The target is cytokinin riboside 5'-monophosphate phosphoribohydrolase from the Terrabacteria group.

Target sequence: MNVAVYCGASIGSSEEYKQITKELGKWLGENQYNLVYGGGNAGLMGIIAETAIEENCEVTGIIPEFLVARELAKENLTSLIVVSNMHERKQKMIELADLYVALPGGPGTIEEITEVISWGRIGQHANPCVLINFNGFFDPLKQQYQAMVTEGFLTQEDFDKILFATSLDEIDSFVTDFVPPAIRVYK

Starting minibinder sequence: RKITVTVTVKKLGKGKYDADVELTDKDGKKSTLEAIVDGNEAISKPNENIKIQAVYINEEKGILIIVLRFKDGKLAPFIFEISADTVTETKEFD

Structure prediction before any mutation:
């Protein structure tokens, strides 16, 4: 199974973000999963790639042209795909992966995972979306989605297809039991 | 003392290039790889010291990127702005 991991080029405010990223990389190895990621070397992005390599995962990096000179991972990728822009990177990551996982991160990470969630609702993929909700980091986003349900912009059924995980074990159960959203037809 | 890599690209047509890679190791020993780049793919004979990890062509901007992988797994990007029929780039590595 190919797992896309979305995370930032920084390590955040505490050592704990680095540790949960390493735990996710070890989890990939334990399940014999492979990593699909943004191809960079900095911050949590570098840590997930390095850990997955150490765990003998296949690691595919997808990097846009304009970032190659500055951000390209330095070593040990199994595969590398260079794309024209950020939109193509997001699309290729969606195409290559069977599971989408966001670590805590900045606005770019939020943009990436919320786009993937939206694409699942319109049938562009049929795969589970997971946010690693470490110490409630994604609670504000979860609350925003709950408000969408309350106000009639999202069904409860579709909201229940997004996992805000508090442990890696939750991901195993969620993936095993996952049923894709019904395709929406707008009038 | 350093490893020297020279990449020479020659335009063969729209979206097609010949790429010659020459690695000179710390002892002065040379290893070469010749590849045909067509679109975002490269075809070469296997080489024990060098692999082409990725290629990328933007014809509109005149940009060609060749990412090499060394025997130790390290990656090195070579970025070409194609302004002539043949362009050469050289980099040194520790």
């Amino acid at each position: 199974m190919n797992v896309a991991v979305y995370c930032g080029a920084s390590i955040g405010s505490s050592e704990e973000y680095k540790q949960i990223t390493k735990e996710l990389g070890k989890w990939l190895g334990e399940n014999q999963y492979n990593l699909v990621y943004g191809g960079g070397n900095a911050g949590l992005m570098g840590i997930i790639a390095e850990t997955a390599i150490e765990e003998n995962c296949e690691v595919t990096g997808i990097i846009p042209e304009f970032l190659v000179a500055r951000e390209l991972a330095k070593e040990n990728l199994t595969s590398l795909i260079v794309v024209s822009n950020m939109h193509e990177r997001k699309q290729k990551m969606i195409e290559l992966a069977d599971l989408y996982v966001a670590l805590p991160g900045g606005p770019g990470t939020i943009e990436e995972i919320t786009e993937v969630i939206s694409w699942g609702r319109i049938g562009q993929h049929a795969n589970p979306c997971v946010l690693i909700n470490f110490n409630g980091f994604f609670d504000p986003l979860k609350q925003q989605y709950q408000a969408m349900v309350t106000e009639g912009f999202l069904t409860q059924e579709d909201f229940d297809k997004i996992l805000f995980a508090t442990s890696l074990d939750e991901i195993d159960s969620f993936v095993t039991d996952f049923v894709p959203p019904a395709i929406r037809v707008y009038k | 003392r350093k490893i020297t890599v020279t990449v020479t690209v020659k335009k063969l047509g729209k979206g097609k290039y010949d790429a010659d890679v020459e690695l000179t190791d710390k002892d002065g020993k040379k290893s070469t790889l010749e590849a045909i780049v067509d679109g975002n793919e490269a075809i070469s004979k296997p080489n024990e010291n060098i692999k082409i990890q990725a290629v990328y062509i933007n014809e509109e901007k005149g940009i060609l990127i060749i990412v090499l992988r060394f025997k130790d797994g390290k990656l090195a990007p070579f970025i070409f702005e194609i302004s002539a029929d043949t362009v050469t780039e050289t980099k040194e590595f520790d």

Every structure and binding outcome here is a computed prediction, and none has been measured.

## Trial 1: Positions 61, 67 and 74

When Lys61→Trp/Val67→Ile/Lys74→His is modeled in the starting binder, our first parent sequence, the complex is greatly destabilized. Before the swaps, binder Lys61 forms a salt bridge with target Glu65, binder Val67 rests against target Leu72 and Leu80, and binder Lys74 only grazes the target. Tryptophan cannot keep the salt bridge, and isoleucine may crowd the leucines, but the variant has no reliable pose in which to check either idea.

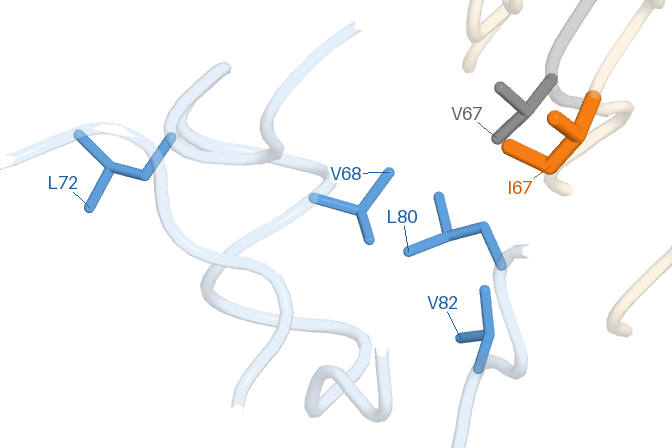
Binder Val67→Ile, with the old side chain gray, the new one orange, and target Val68, Leu72, Leu80 and Val82 blue. Each close-up shows one of several predicted models, with close polar atoms joined by dashes; some don't hold up in repeat predictions, and the text doesn't count them.

## Trial 2: Positions 53, 73 and 75

For Gln53→Tyr/Gly73→Leu/Leu75→Ala, the computed verdict is strongly detrimental. Binder Gln53 hydrogen-bonds to the backbone of target Leu77 and Thr78, whereas tyrosine keeps only the first bond. Binder Ala75 gives up leucine's packing against target Leu77, and binder Leu73 loses glycine's light touch on the same loop. Elsewhere, binder Lys74 gains contact with target Glu75, while binder Ile63 leaves target Glu65. A looser hold on the loop may explain the loss.

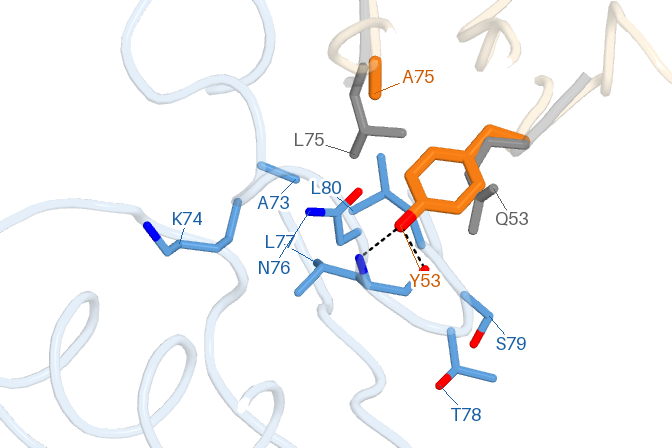
Binder Gln53→Tyr/Leu75→Ala beside target Leu77, Thr78 and Leu80.

## Trial 3: Positions 54, 56 and 61

The Ala54→Ile/Tyr56→Ser/Lys61→Arg variant is predicted to bind far less strongly than the parent sequence. Binder Tyr56 spreads across target Glu65, Val82, Val83 and Ser84, a surface serine is too small to cover. Binder Ala54 sits against target Leu80, where isoleucine may not fit. Both explanations are inferences, because the variant cannot be placed with confidence.

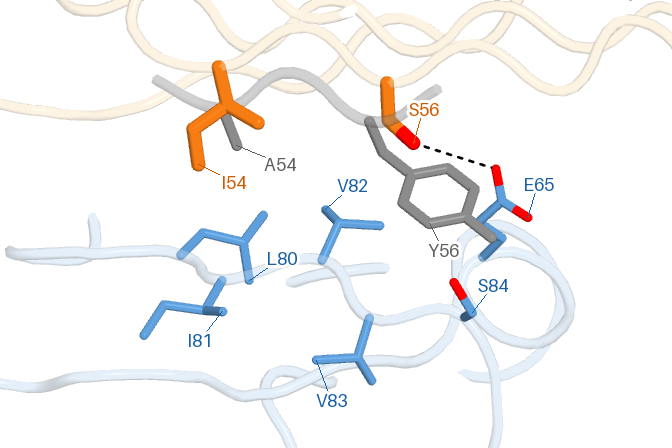
Binder Tyr56→Ser/Ala54→Ile near target Glu65 and Leu80 through Ser84.

## Trial 4: Positions 69, 73 and 75

When Arg69→Ile/Gly73→Ala/Leu75→Ala is introduced into the parent sequence, predicted binding is greatly weakened. Target Leu77 is normally held in two ways: binder Arg69 hydrogen-bonds to its backbone, and binder Leu75 packs against it. The new pose is uncertain, but an isoleucine side chain cannot donate that bond and alanine offers little surface, so both holds probably suffer.

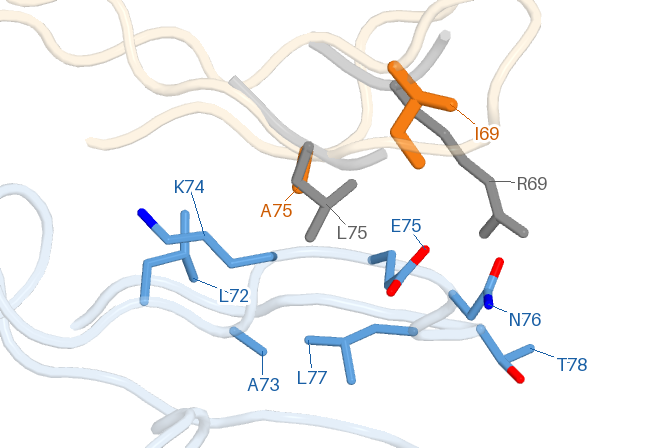
Binder Leu75→Ala/Arg69→Ile laid onto the parent's pose, beside target Leu72 through Thr78.

## Trial 5: Positions 61, 63 and 72

The predicted change in binding for Lys61→Arg/Ile63→Gln/Asp72→Pro is a large decrease. Binder Lys61 and Ile63 both meet target Glu65, while binder Asp72 lies in a loop without lasting target contact. Arginine preserves the charge, but glutamine replaces a hydrophobic strand residue and proline restricts the backbone. With no dependable pose, we cannot separate damage to the interface from damage to the fold.

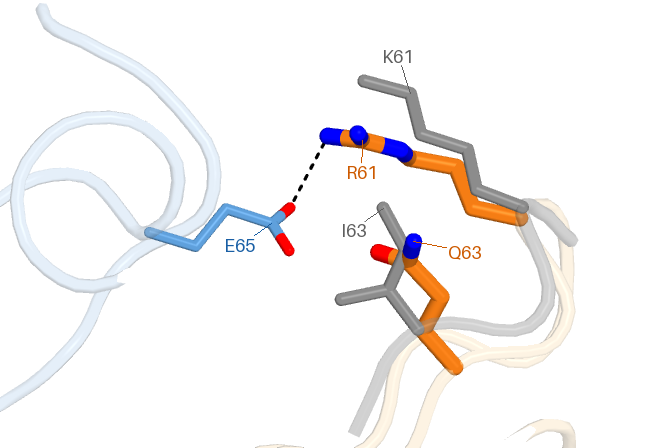
Binder Lys61→Arg/Ile63→Gln next to target Glu65.

## Trial 6: Positions 5, 75 and 77

If Val5→Ile/Leu75→Tyr/Pro77→Val is introduced, the expected result is severely impaired binding. Binder Val5 has no regular target partner, but binder Leu75 meets target Leu77, and binder Pro77 nestles against target Val68 and Leu72. Reshaping two contacting side chains on one strand may spoil its fit, although the new contacts remain unresolved.

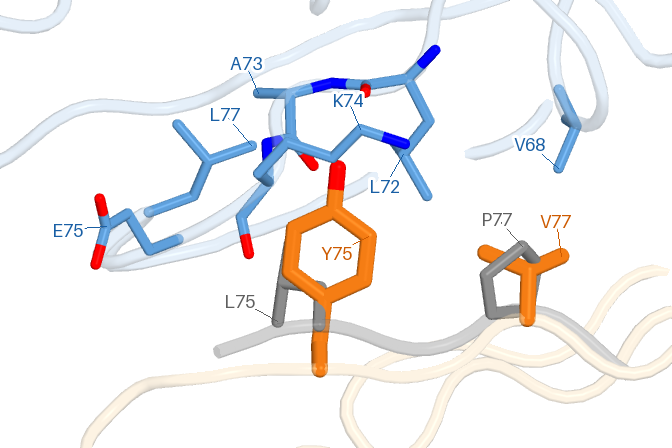
Binder Leu75→Tyr/Pro77→Val superimposed on the parent's pose, near target Val68, Leu72 and Leu77.

## Trial 7: Positions 53, 60 and 78

When Gln53→Leu/Glu60→Asp/Phe78→Val is modeled, the complex is stabilized. Binder Leu53 gives up glutamine's hydrogen bonds to the target backbone but still lies against target Leu80, a suitable partner for a nonpolar side chain. Binder positions 60 and 78 make no consistent target contact before or after.

Other contacts shift too. Binder Leu75 gains packing against target Glu75, and binder Asn58 loses its hydrogen bond to target Glu65. No single swap can take the credit, but we see that a design can shed some hydrogen bonds and still improve. All three swaps are carried forward in the new parent sequence.

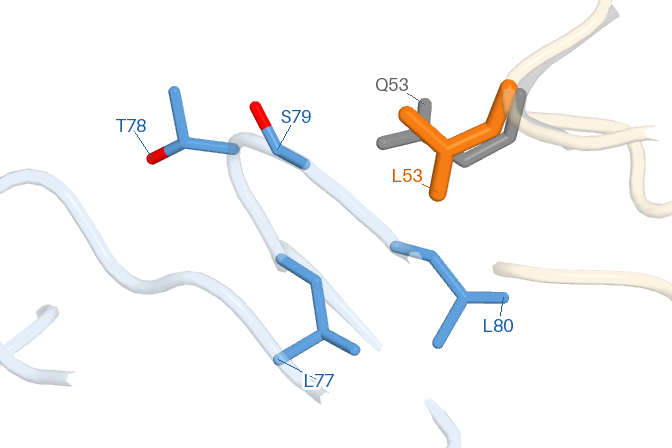
Binder Gln53→Leu beside target Leu77, Thr78, Ser79 and Leu80.

## Trial 8: Positions 53, 60 and 69

For Leu53→Met/Asp60→Glu/Arg69→Lys, the computed verdict is essentially neutral. Binder Met53 leans on target Ser79 instead of Leu80, and binder position 60 stays out of steady contact. Binder Lys69 keeps arginine's hydrogen bond to the backbone of target Leu77, suggesting that either long, positive donor can serve. The parent sequence is retained.

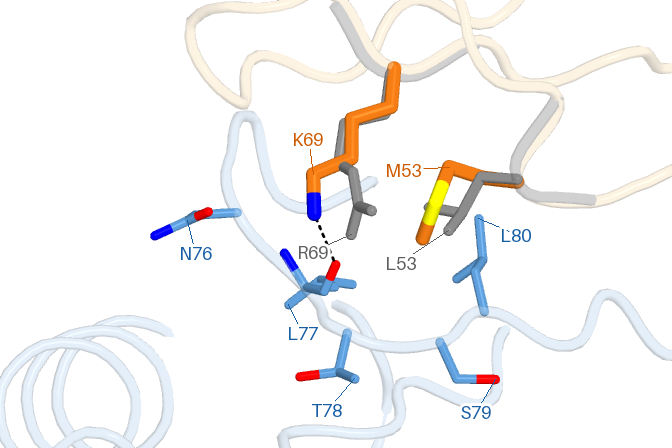
Binder Leu53→Met/Arg69→Lys alongside target Asn76 through Leu80.

## Trial 9: Positions 53, 65 and 72

The Leu53→Trp/Ile65→Val/Asp72→Tyr variant is predicted to bind much less strongly than the parent sequence. Binder Leu53 meets target Leu80, binder Ile65 meets target Glu65 and Val68, and binder Asp72 just brushes target Asn76. The aromatic rings may be too bulky, while valine may leave a gap against the target helix. No trustworthy pose emerges to distinguish these possibilities.

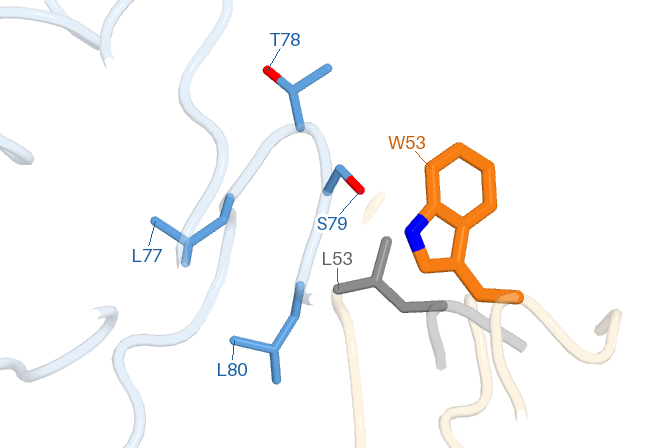
Binder Leu53→Trp near target Leu77 through Leu80.

## Trial 10: Positions 63, 73 and 75

When Ile63→Lys/Gly73→Thr/Leu75→Phe enters the parent sequence, predicted binding is sharply weakened. In the parent, binder Gly73 and Leu75 make backbone-to-backbone hydrogen bonds with target Asn76 and Lys74, respectively. Glycine allows backbone angles that threonine resists, so this pairing may be disturbed. Binder Lys63 could in principle attract target Glu65, which the isoleucine touches, but the variant's placement is too uncertain to tell.

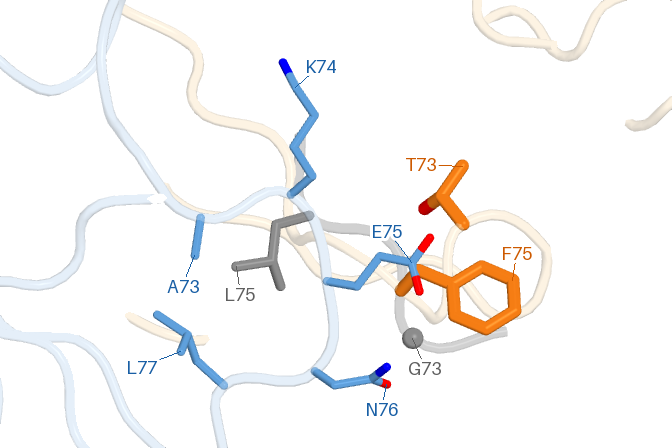
Binder Leu75→Phe/Gly73→Thr laid onto the parent's pose, beside target Ala73 through Leu77.

## Trial 11: Positions 74, 75 and 79

The predicted change in binding for Lys74→His/Leu75→Phe/Ile79→Phe is a large decrease. Both phenylalanines find partners: binder Phe75 touches target Leu72, Glu75 and Leu77, and binder Phe79 reaches target Val68 as well as Ala69. Binder His74 loses lysine's faint contact with the target.

However, the backbone bond from binder position 75 to target Lys74 disappears, and binder Ile63, Ile65 and Val67 lose their packing against target Glu65, Val68 and Leu72, respectively. The larger rings may gain local contacts by propping the neighboring strand away from the target.

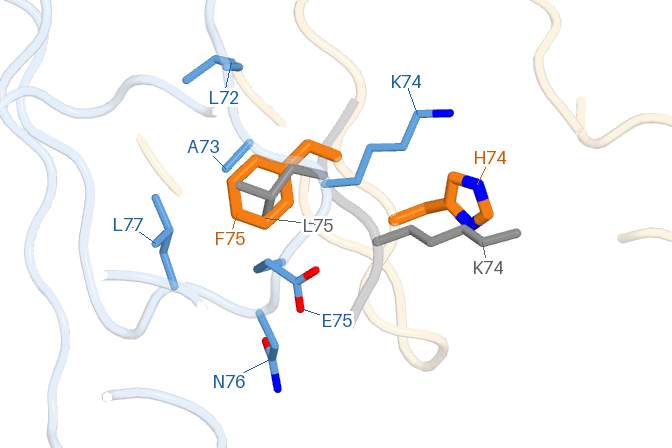
Binder Leu75→Phe/Lys74→His alongside target Leu72 through Leu77.

## Trial 12: Positions 67, 69 and 73

If Val67→Ala/Arg69→Phe/Gly73→Gln is introduced, a major impairment of binding is expected. Alanine probably underfills the space binder Val67 occupies against target Leu72 and Leu80, and phenylalanine cannot replace arginine's hydrogen bond to target Leu77. Losing binder Gly73 may also strain the backbone pairing with target Asn76. We reason from the parent here, since the variant has no well-defined pose.

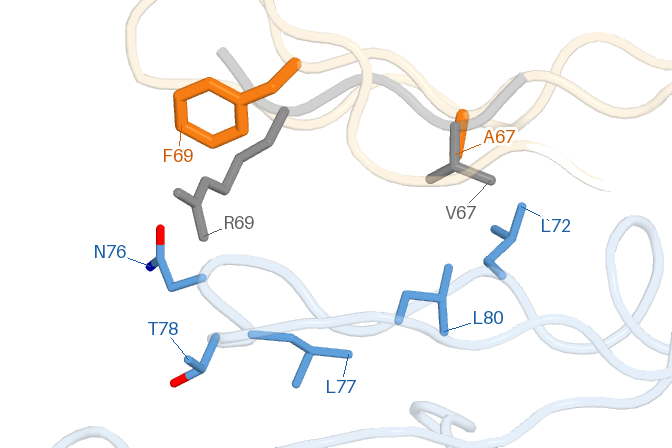
Binder Val67→Ala/Arg69→Phe near target Leu72, Asn76, Leu77 and Leu80.

## Trial 13: Positions 56, 67 and 74

When Tyr56→Gln/Val67→Leu/Lys74→Arg is modeled, the complex is strongly destabilized. Glutamine can form hydrogen bonds, but it lacks the broad ring that binder Tyr56 lays against target Glu65 and Val82 through Ser84. Binder Leu67 stays hydrophobic yet offers a different shape to target Leu72 and Leu80, while binder Lys74 has little contact to lose. Poorer packing is plausible, though the new arrangement is undetermined.

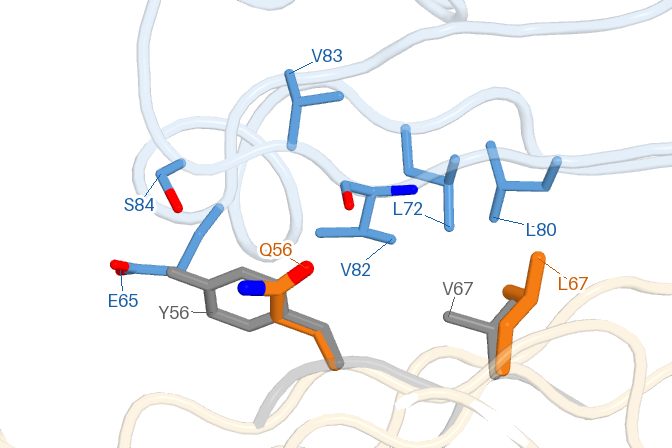
Binder Tyr56→Gln/Val67→Leu overlaid on the parent's pose, with target Glu65, Leu72, Leu80 and Val82 through Ser84.

## Trial 14: Positions 56, 67 and 75

For Tyr56→Ser/Val67→Phe/Leu75→Tyr, the computed verdict is highly detrimental. The swaps remove a ring that covers target Val82 through Ser84, then add rings where aliphatic side chains already meet target Leu72, Leu77 and Leu80. The variant cannot be positioned reliably, but a gap in one place and crowding in another would fit the result.

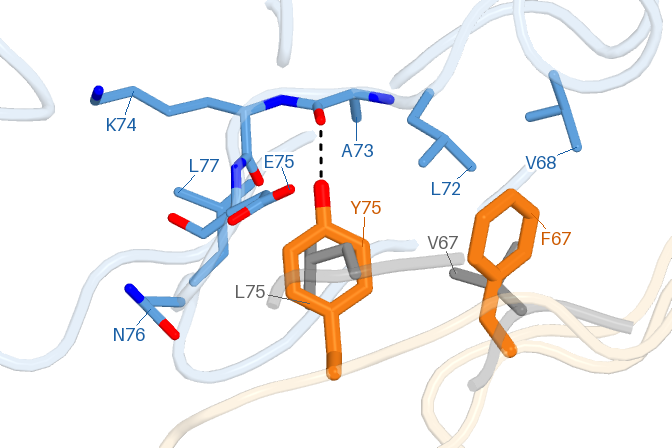
Binder Leu75→Tyr/Val67→Phe beside target Val68 and Leu72 through Leu77.

## Trial 15: Positions 65, 69 and 73

The Ile65→Arg/Arg69→Leu/Gly73→His variant is predicted to bind far more weakly than the parent sequence. Binder Ile65 touches both target Glu65 and Val68, so arginine might suit the acid while sitting poorly against the valine. The other swaps remove a hydrogen-bond donor to target Leu77 and replace the glycine paired with target Asn76. Without a credible pose, the cause stays open.

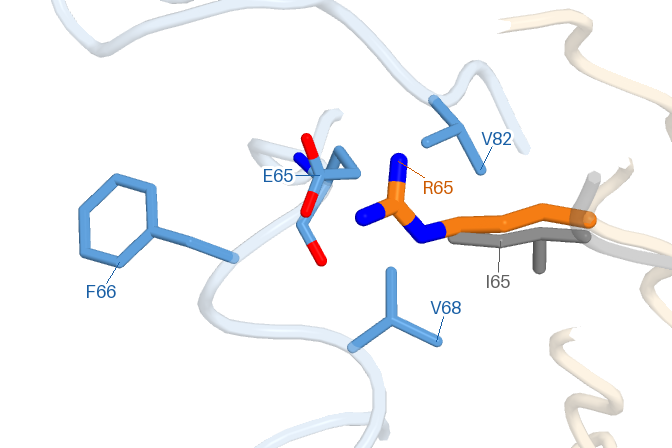
Binder Ile65→Arg laid onto the parent's pose, near target Glu65, Phe66, Val68 and Val82.

## Trial 16: Positions 56, 61 and 63

When Tyr56→Leu/Lys61→Ala/Ile63→Ala is introduced, predicted binding is greatly weakened. All three original binder residues touch target Glu65, although the lysine does so only lightly in this parent. Shrinking them together probably uncovers that region, and leucine cannot make tyrosine's hydrogen bond to target Ser84. The modeled placement is too doubtful to confirm this.

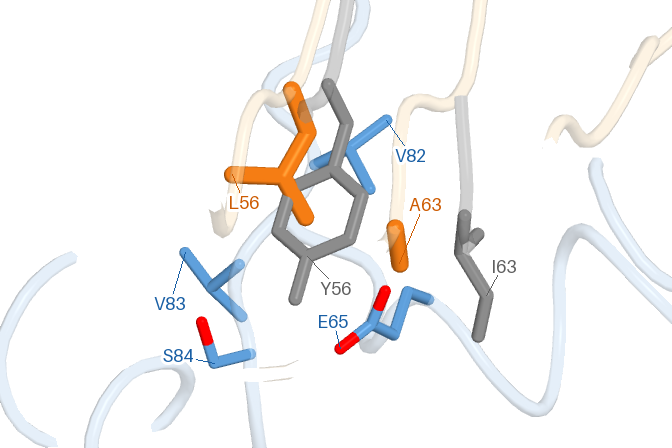
Binder Tyr56→Leu/Ile63→Ala beside target Glu65, Val82, Val83 and Ser84.

## Trial 17: Positions 27, 75 and 76

The predicted change in binding for Asp27→Lys/Leu75→Gln/Ala76→Leu is an increase. Binder Gln75 retains leucine's backbone bond to target Lys74 and its packing against target Lys74, Glu75 and Leu77. It adds packing against target Ala73 and hydrogen bonds to the backbone of target Ala73, Asn76 and Leu77.

An amide both donates and accepts hydrogen bonds, which suits a loop with exposed backbone groups. That is a plausible source of the gain, but binder Lys27 and Leu76 could contribute indirectly despite having no stable target contacts. All three swaps are kept.

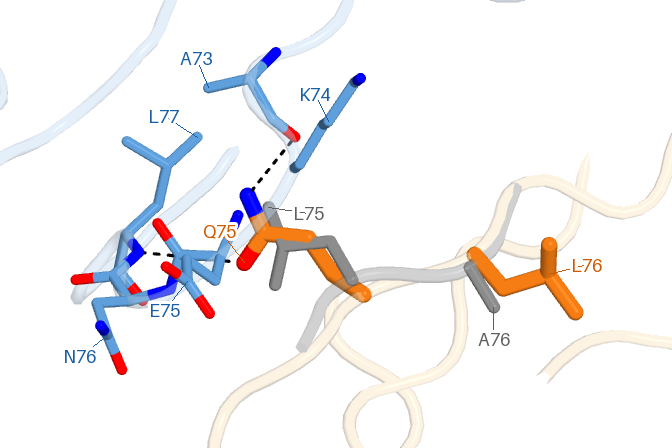
Binder Leu75→Gln/Ala76→Leu alongside target Ala73 through Leu77.

## What this target wants

The best design comes from trial 17. It carries Asp27→Lys/Gln53→Leu/Glu60→Asp/Leu75→Gln/Ala76→Leu/Phe78→Val and is predicted to bind far better than the start, through a confidently modeled interface.

Final sequence: RKITVTVTVKKLGKGKYDADVELTDKKGKKSTLEAIVDGNEAISKPNENIKILAVYINEDKGILIIVLRFKDGKQLPVIFEISADTVTETKEFD

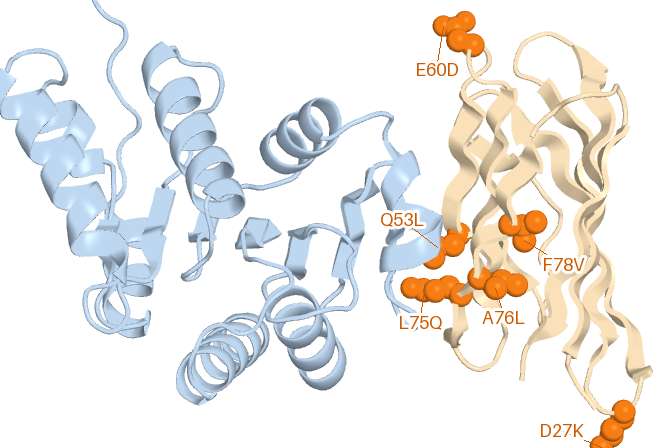
The whole final complex, with the target pale blue, the binder pale orange, and side chains that differ from the start as orange spheres.

The predictions favor a binder that presents a closely fitted, mostly nonpolar face on three strands. Binder Leu53, Ala54 and Val67 gather around target Leu80, while binder Ile65, Val67, Pro77 and Ile79 together cover target Val68, Ala69 and Leu72. Small or medium side chains appear to suit these positions, and methionine seems tolerated at binder position 53. The favored aromatic is binder Tyr56, which spans target Glu65 and Val82 through Ser84 and hydrogen-bonds to the serine.

Along the target loop from Ala73 to Leu77, the predictions favor hydrogen bonds to the backbone. The binder supplies them with glycine at 73, glutamine at 75 and a long donor at 69, either arginine or lysine.

The predictions disfavor designs that replace binder Tyr56 or Gly73, make binder position 69 nonpolar, resize binder Val67, or put aromatic rings at binder positions 53, 75 or 79. Each of those changes appears only alongside other swaps, so they are cautions rather than isolated effects. Overall, the favored design preserves the fitted hydrophobic face and places polar groups where the target's backbone can pair with them.